The target was a gammaproteobacterial protein containing an NADH:ubiquinone oxidoreductase intermediate-associated protein 30 domain, with this sequence: MNEKIKTHGPAVPSEQLIDVYNSTQHEPSAWKMISDQVMGGVSSGDLHQTQYQNATATCLTGRTSLDNNGGFVQMKLDIEPSELSADYKGLFIELAGNSHHYNLHVKTTQLTRPWQSFRYTLAVAPHWTRFIVPFEQLLAHRTETEFQQTEINSVAVVAIGEEFEVEICVRRFGFYK

The starting design was a 78-residue minibinder: MSERAKKLKDIIEEMAGYNEKLKAVLEVLEDTEDRVVIKVVLTTKEEPRTLYMFIEDGKLRVEEYKDGKLTLLFEQPV

Computed backbone of the complex, before any changes:
């Protein structure tokens, strides 16, 4: 089989990809929108399922605003313990959107403060891209905690840090062996 | 503290933590089966802002206290 998807990161055979979210199998409500409005900011965000670049996807659209000490909008997916395995080597996510940098935030049960995470920068493009993210390439943010992949409890795609139009769609997310 | 109150508190602290110049002090004022109320004082180098966060009737509501008056800023289903 020859899937014509652009891949960022190491090559991984398709049979080694294990979906947690797949737009053809899962509801868009698996993702939750969270914005700086919860703390008095004025960024906007909306999650909806649509056809994007010829595929069904869950899309976050809106705009980040730095007003009122804000500047972030995210779509978050909770990860259940049953979805984890010590055999996995990293994450994969298939994204398309406007040409902008977004961030992948990974949280684990080891973290003691809500602002701590493990992060990876996503260079999103208007075509579908499969990002392959080995666990060792996640960067700790504001923590000295060592990442433990069997402790993951959530992931988020985050628009943050500047004012811009948010347009980011996810069609698959999961792990690889 | 209930799971709803913990989750809301964590979300607010995470969002505030994205701005290192912003300090958030949270106080859970009510945590019952009927509702959760959290007071949030956000401090920068300027004037502090006082917000009240409510979870009740299936909705999250954010109001700001200023000059003796509460004003609705944001509401969404939860």
């Amino acid at each position: 089989m020859n899937e014509k998807i652009k891949t960022h990161g190491p090559a991984v055979p398709s049979e080694q990809l294990i979906d947690v979210y797949n737009s053809t199998q899962h509801e868009p409500s698996a993702w939750k929108m969270i914005s700086d409005q919860v703390m008095g900011g004025v960024s906007s965000g909306d999650l909806h399922q649509t056809q994007y670049q010829n595929a069904t996807a869950t899309c976050l659209t809106g705009r980040t605003s730095l007003d009122n000490n804000g500047g972030f909008v995210q779509m978050k997916l909770d990860i259940e313990p049953s979805e984890l395995s010590a055999d996995y080597k990293g994450l994969f996510i298939e994204l398309a959107g406007n040409s902008h940098h977004y961030n992948l935030h990974v949280k684990t049960t080891q973290l003691t403060r809500p602002w701590q995470s493990f992060r990876y920068t996503l260079a999103v493009a208007p075509h579908w891209t499969r990002f392959i993210v080995p666990f060792e390439q996640l960067l700790a943010h504001r923590t000295e905690t060592e990442f433990q992949q069997t402790e993951i409890n959530s992931v988020a795609v985050v628009a943050i840090g500047e004012e811009f139009e948010v347009e980011i769609c996810v069609r698959r997310f999961g792990f690889y062996k | 503290m209930s799971e709803r109150a913990k989750k809301l508190k964590d979300i607010i602290e995470e969002m505030a933590g994205y701005n290192e110049k912003l300090k958030a002090v949270l106080e859970v004022l009510e945590d019952t089966e009927d509702r959760v109320v959290i007071k949030v004082v956000l401090t920068t180098k300027e004037e502090p802002r006082t917000l009240y966060m409510f979870i009740e009737d299936g909705k999250l509501r954010v109001e700001e206290y200023k000059d003796g008056k509460l004003t609705l800023l944001f509401e969404q289903p939860v």

The site centered on the target's stretch from Ile34 to Gly40, including the hydrophobic Val38 and Met39, and extended to Phe72, Lys107, Pro114 and Arg142. The binder met it with its first helix and several strands. Every structure and binding outcome we will see was computed, and none was measured.

## Positions 14, 42 and 51

The effect of aspartate in place of Glu14, valine in place of Leu42 and tyrosine in place of Leu51 was much weaker predicted binding. No reliable pose emerged. Glu14 had formed a salt bridge with target Lys107, which a shorter acid might miss, but both leucines had also bordered target Met39, so the cause stayed open.

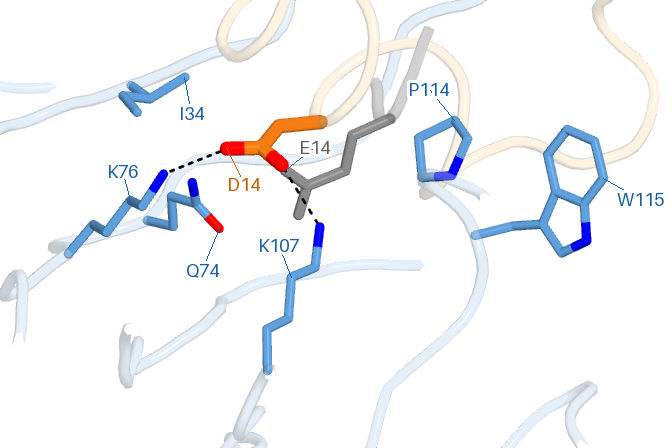
Aspartate in place of Glu14 near target Lys107 and Pro114, with the old side chain gray, the new one orange and target residues blue. Dashes in these pictures mark polar contacts in a single prediction; the discussion ignores those that don't recur across predictions.

## Positions 9 and 48

With methionine in place of Lys9 and arginine in place of Pro48, predicted engagement was comparable to that of the incumbent, the best design so far. Neither position held a lasting target contact, although binder Glu47 gained a hydrogen bond to target Asn69.

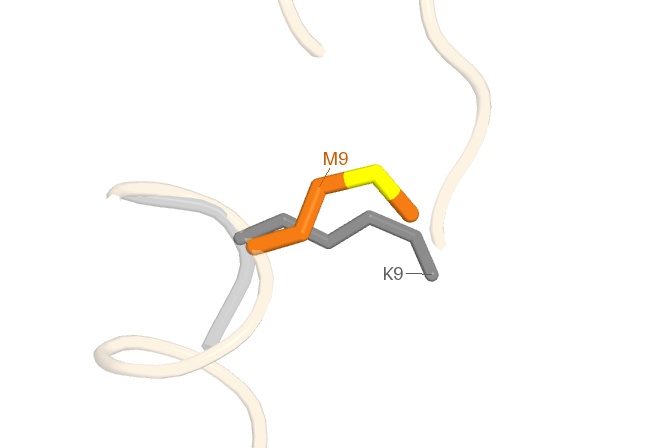
Methionine in place of Lys9, with no target residue near enough to draw.

## Positions 42 and 49

When aspartate in place of Leu42 and leucine in place of Arg49 were modeled, the complex was greatly destabilized, with no dependable placement. Leucine's side chain could not replace Arg49's hydrogen bond to the backbone of target Gly40, and a charge beside target Met39 may have added to the cost.

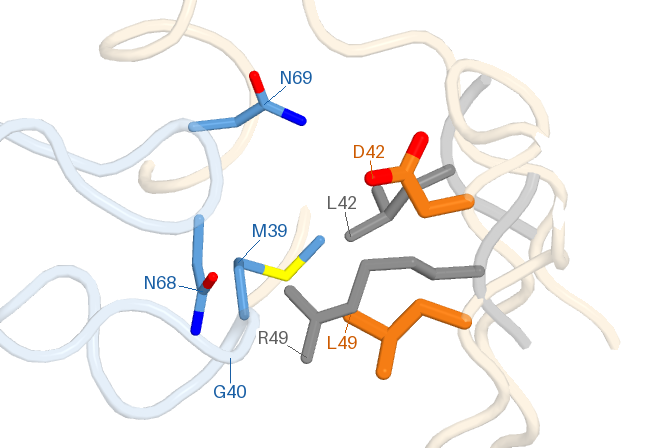
Leucine in place of Arg49 and aspartate in place of Leu42, near target Met39 and Gly40.

## Positions 42, 49 and 74

Alanine in place of Leu42, asparagine in place of Arg49 and tyrosine in place of Phe74 gave a far looser predicted binder. The pose was again uncertain. Asparagine was perhaps too short to reach target Gly40, though Phe74's packing on target Gln37 could also have suffered.

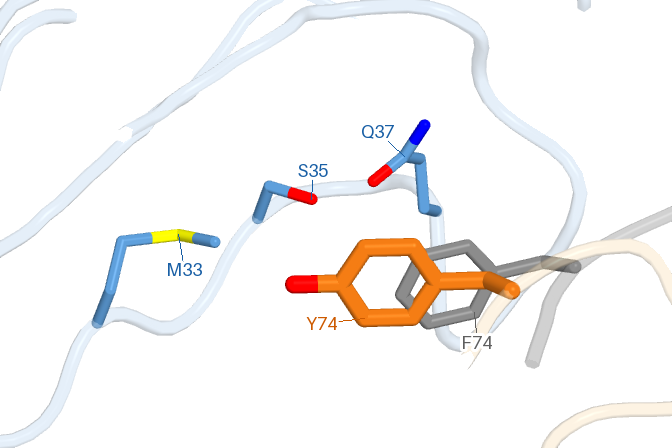
Tyrosine in place of Phe74, near target Met33, Ser35 and Gln37.

## Position 17

With glutamine in place of Gly17, the incumbent was expected to remain much the better binder. This mutation alone left no credible pose. Gly17's backbone had hydrogen-bonded to target Arg142, and so close an approach may have left no room for a side chain.

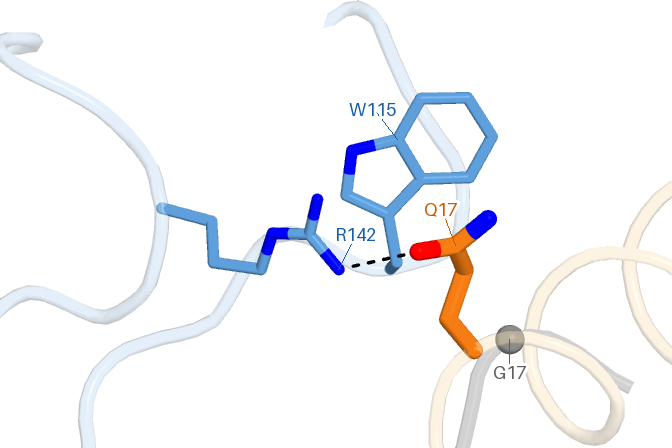
Glutamine in place of Gly17, near target Trp115 and Arg142.

## Positions 53 and 78

The effect of asparagine in place of Met53 and leucine in place of Val78 was much stronger predicted binding. Methionine had packed against target Val38, whereas asparagine hydrogen-bonded to its backbone, and binder Ile12 now packed against it. Binder Tyr18 traded target His105 for Trp115. Leu78 made no persistent contact, so the new bond was the more plausible cause, though it was not isolated. Both mutations were carried forward.

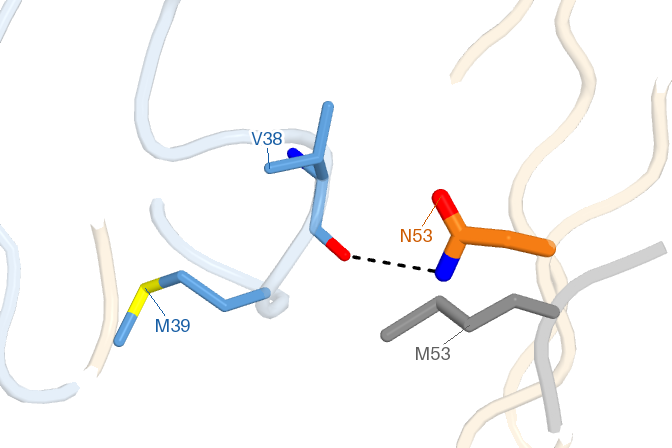
Asparagine in place of Met53, near target Val38 and Met39.

## Positions 7, 11 and 22

With isoleucine in place of Lys7, leucine in place of Ile11 and alanine in place of Leu22, predicted engagement fell sharply. Leu11 kept the packing on target Ile34 and Val38. But Lys7's salt bridge to target Asp78 vanished and Ala22 only grazed target Asn69, making those the likelier costs.

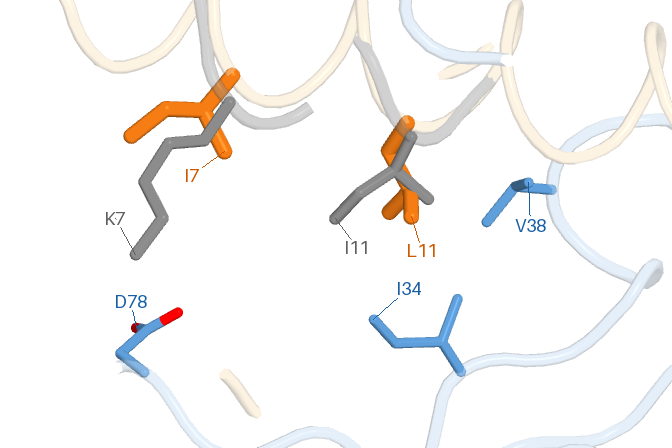
Leucine in place of Ile11 and isoleucine in place of Lys7, near target Ile34, Val38 and Asp78.

## Positions 44, 51 and 62

When serine in place of Thr44, phenylalanine in place of Leu51 and isoleucine in place of Val62 were modeled, the complex was strongly destabilized. Ser44 lost a marginal contact, and Ile62 packed on target Val38. Phe51 extended beyond target Met39 to Gly40, while binder Arg49 lost its hold on that glycine, suggesting that the ring had crowded it out.

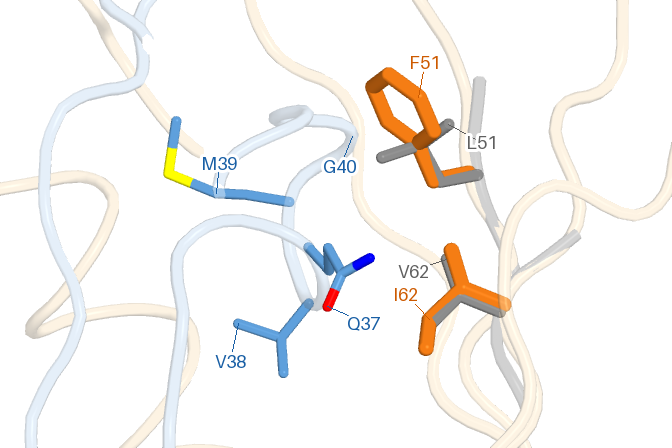
Phenylalanine in place of Leu51 and isoleucine in place of Val62, along target Gln37 to Gly40.

## Position 34

Lysine in place of the binder's Asp34 gave a variant predicted to bind about as tightly as the incumbent. Neither side chain of this loop position engaged the target, which probably explained the indifference to charge reversal.

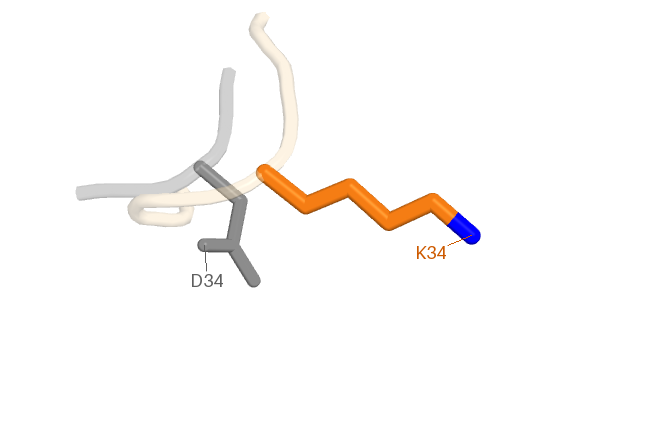
Lysine in place of Asp34, with no target residue close enough to show.

## Position 18

With glutamate in place of Tyr18, the incumbent was expected to be roughly matched. Glutamate still packed on target Phe72 and Ile160, lost Trp115 and formed a salt bridge with Arg119. Binder Ile11 and Met15 also lost target Val38, so the charge pairing may simply have offset lost packing. Tyrosine stayed.

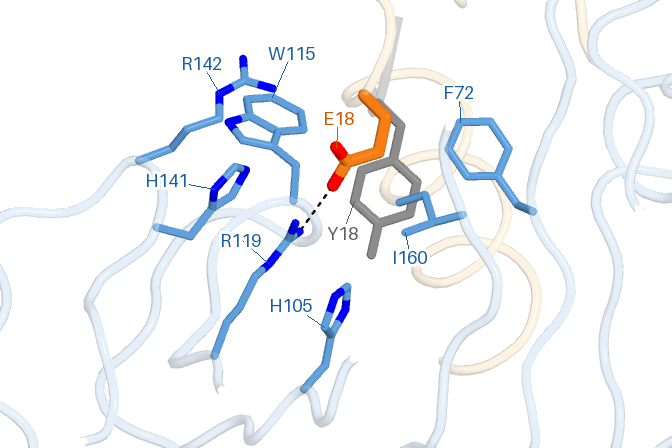
Glutamate in place of Tyr18, among target Phe72, Trp115, Arg119 and Ile160.

## Positions 34, 48 and 63

The effect of lysine in place of Asp34, arginine in place of Pro48 and tyrosine in place of Glu63 was stronger predicted binding. None of these positions contacted the target consistently, so the contacts did not explain the gain. All three mutations entered the incumbent.

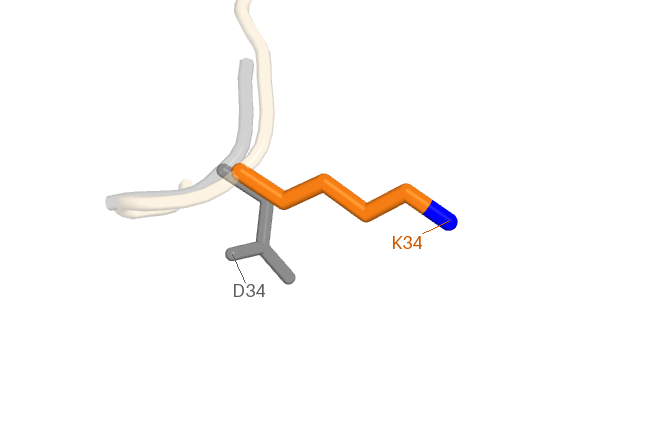
Lysine in place of Asp34, too far from the target for any of its residues to appear.

## Positions 12 and 22

With leucine in place of Ile12 and asparagine in place of Leu22, predicted engagement was greatly reduced. Leu12 reached target Met39 as well as Val38, and Asn22 still lay against target Asn69. However, binder Ile11, Met15 and Tyr18 lost target Val38, Ser35 and Trp115 respectively, suggesting a less favorable seating of the helix.

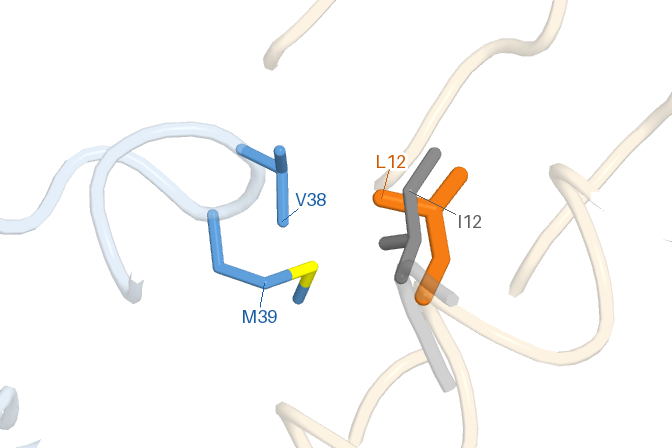
Leucine in place of Ile12, beside target Val38 and Met39.

## Positions 74 and 76

When histidine in place of Phe74 and glutamate in place of Gln76 were modeled, the complex was essentially unaffected. Histidine kept the packing on target Gln37 and added a hydrogen bond, while glutamate, lacking glutamine's amide donor, lost the bond to the backbone of target Met33. These effects may have cancelled, and neither mutation was kept.

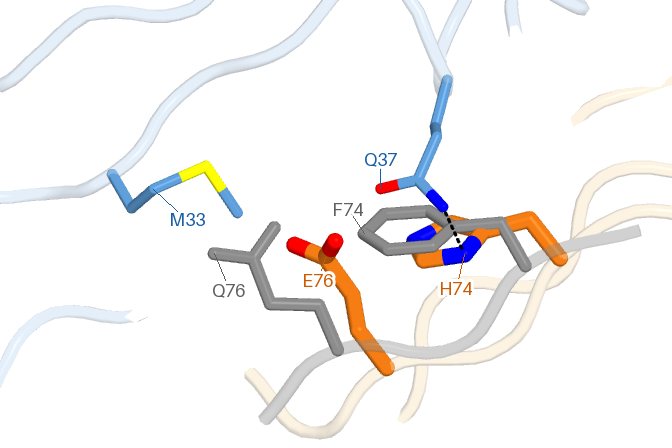
Histidine in place of Phe74 and glutamate in place of Gln76, near target Met33 and Gln37.

## Position 11

Asparagine in place of Ile11 gave a tighter predicted binder, which became the incumbent. It stayed against target Ile34 but gave up Val38, while binder Asn19 gained a hydrogen bond to target Asn69. The smaller, polar side chain may have let the helix settle differently.

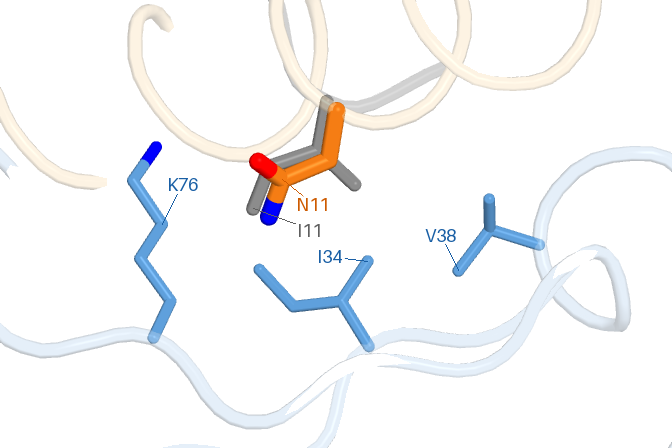
Asparagine in place of Ile11, near target Ile34, Val38 and Lys76.

## Positions 11 and 53

With isoleucine in place of Asn11 and alanine in place of Asn53, the incumbent was expected to remain the better binder. Packing on target Val38 returned, but the hydrogen bond to its backbone disappeared, as did binder Asn19's bond to target Asn69. Because this variant undid the preceding gain, alanine's own cost was unclear.

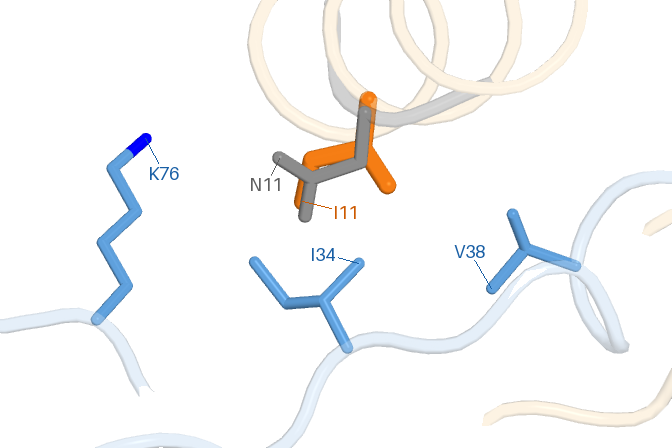
Isoleucine in place of Asn11, near target Ile34, Val38 and Lys76.

## Positions 51 and 74

The effect of aspartate in place of Leu51 and leucine in place of Phe74 was far weaker predicted binding. Leu74 still packed on target Gln37. Asp51 exchanged packing on target Met39 for a hydrogen bond to the backbone of Gly40, probably a poor trade because it put a charge beside a hydrophobic side chain.

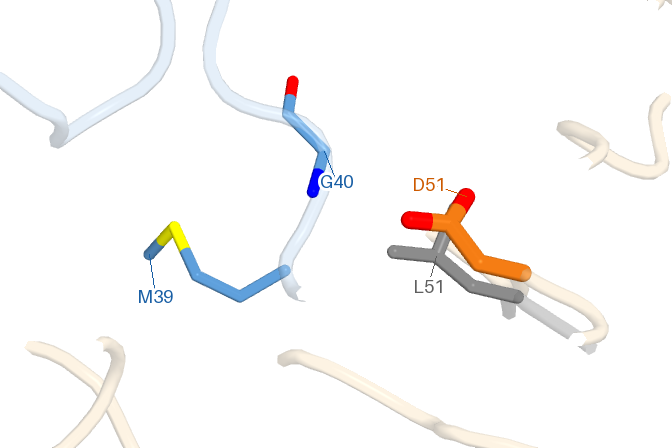
Aspartate in place of Leu51, near target Met39 and Gly40.

## Position 15

With leucine in place of Met15, predicted engagement was reduced. Methionine had lain along target Ile34, Ser35, Asp36 and Val38. Leucine kept only Asp36 and turned to Met39 and Phe72, suggesting that its branched shape followed this stretch less well than a flexible chain.

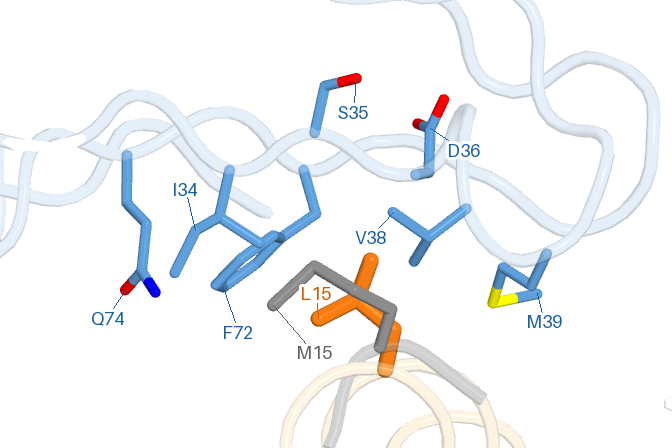
Leucine in place of Met15, among target Ile34, Ser35, Asp36, Val38, Met39 and Phe72.

## Positions 7, 49 and 53

When arginine in place of Lys7, isoleucine in place of Arg49 and histidine in place of Asn53 were modeled, the complex was destabilized. Arg7 preserved the salt bridge to target Asp78, and His53 the bond to target Val38's backbone. Ile49 lost target Gly40 entirely, the likeliest cost, though binder Asn19 also lost its bond to target Asn69.

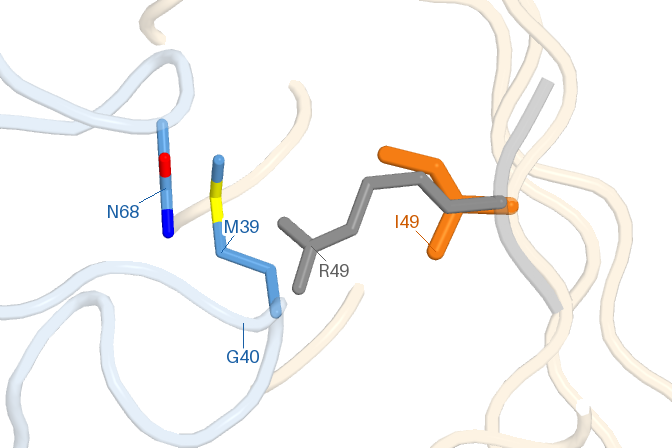
Isoleucine in place of Arg49, near target Met39, Gly40 and Asn68.

## What the predictions favored

The best design carried Asn11, Lys34, Arg48, Asn53, Tyr63 and Leu78. It had a confidently modeled interface and was predicted to bind far better than the start: MSERAKKLKDNIEEMAGYNEKLKAVLEVLEDTEKRVVIKVVLTTKEERRTLYNFIEDGKLRVYEYKDGKLTLLFEQPL

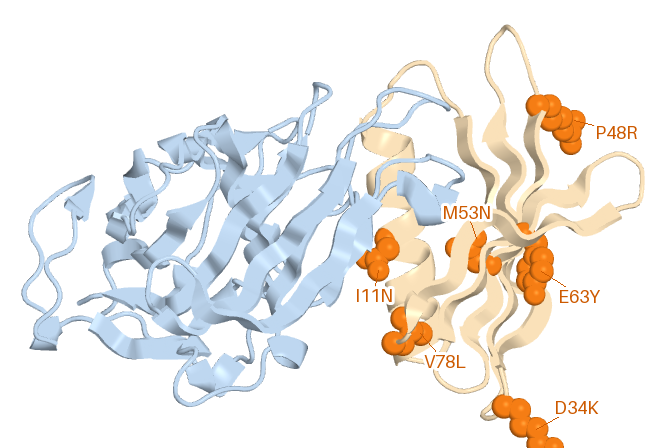
The final complex, with the target pale blue, the binder pale orange and side chains that differ from the start as orange spheres.

The predictions favored a binder that both covered the target's hydrophobic side chains and hydrogen-bonded to the backbone beside them. Binder Ile12, flexible Met15 and Leu51 supplied the packing from target Ile34 to Met39. Asn53 and Arg49 bonded to the backbone of target Val38 and Gly40.

Around that core, the models favored asparagine over isoleucine at binder position 11 and glycine at 17, and retained a positive charge at 7 for target Asp78 and glutamate at 14 for target Lys107. Binder position 18 accepted either tyrosine or glutamate.

The clearest mutations to avoid were glutamine at 17 and leucine at 15, each tested alone. Replacing Arg49, Leu42 or Leu22, or putting a ring or a charge at 51, also went with weaker predicted binding, although always alongside other mutations.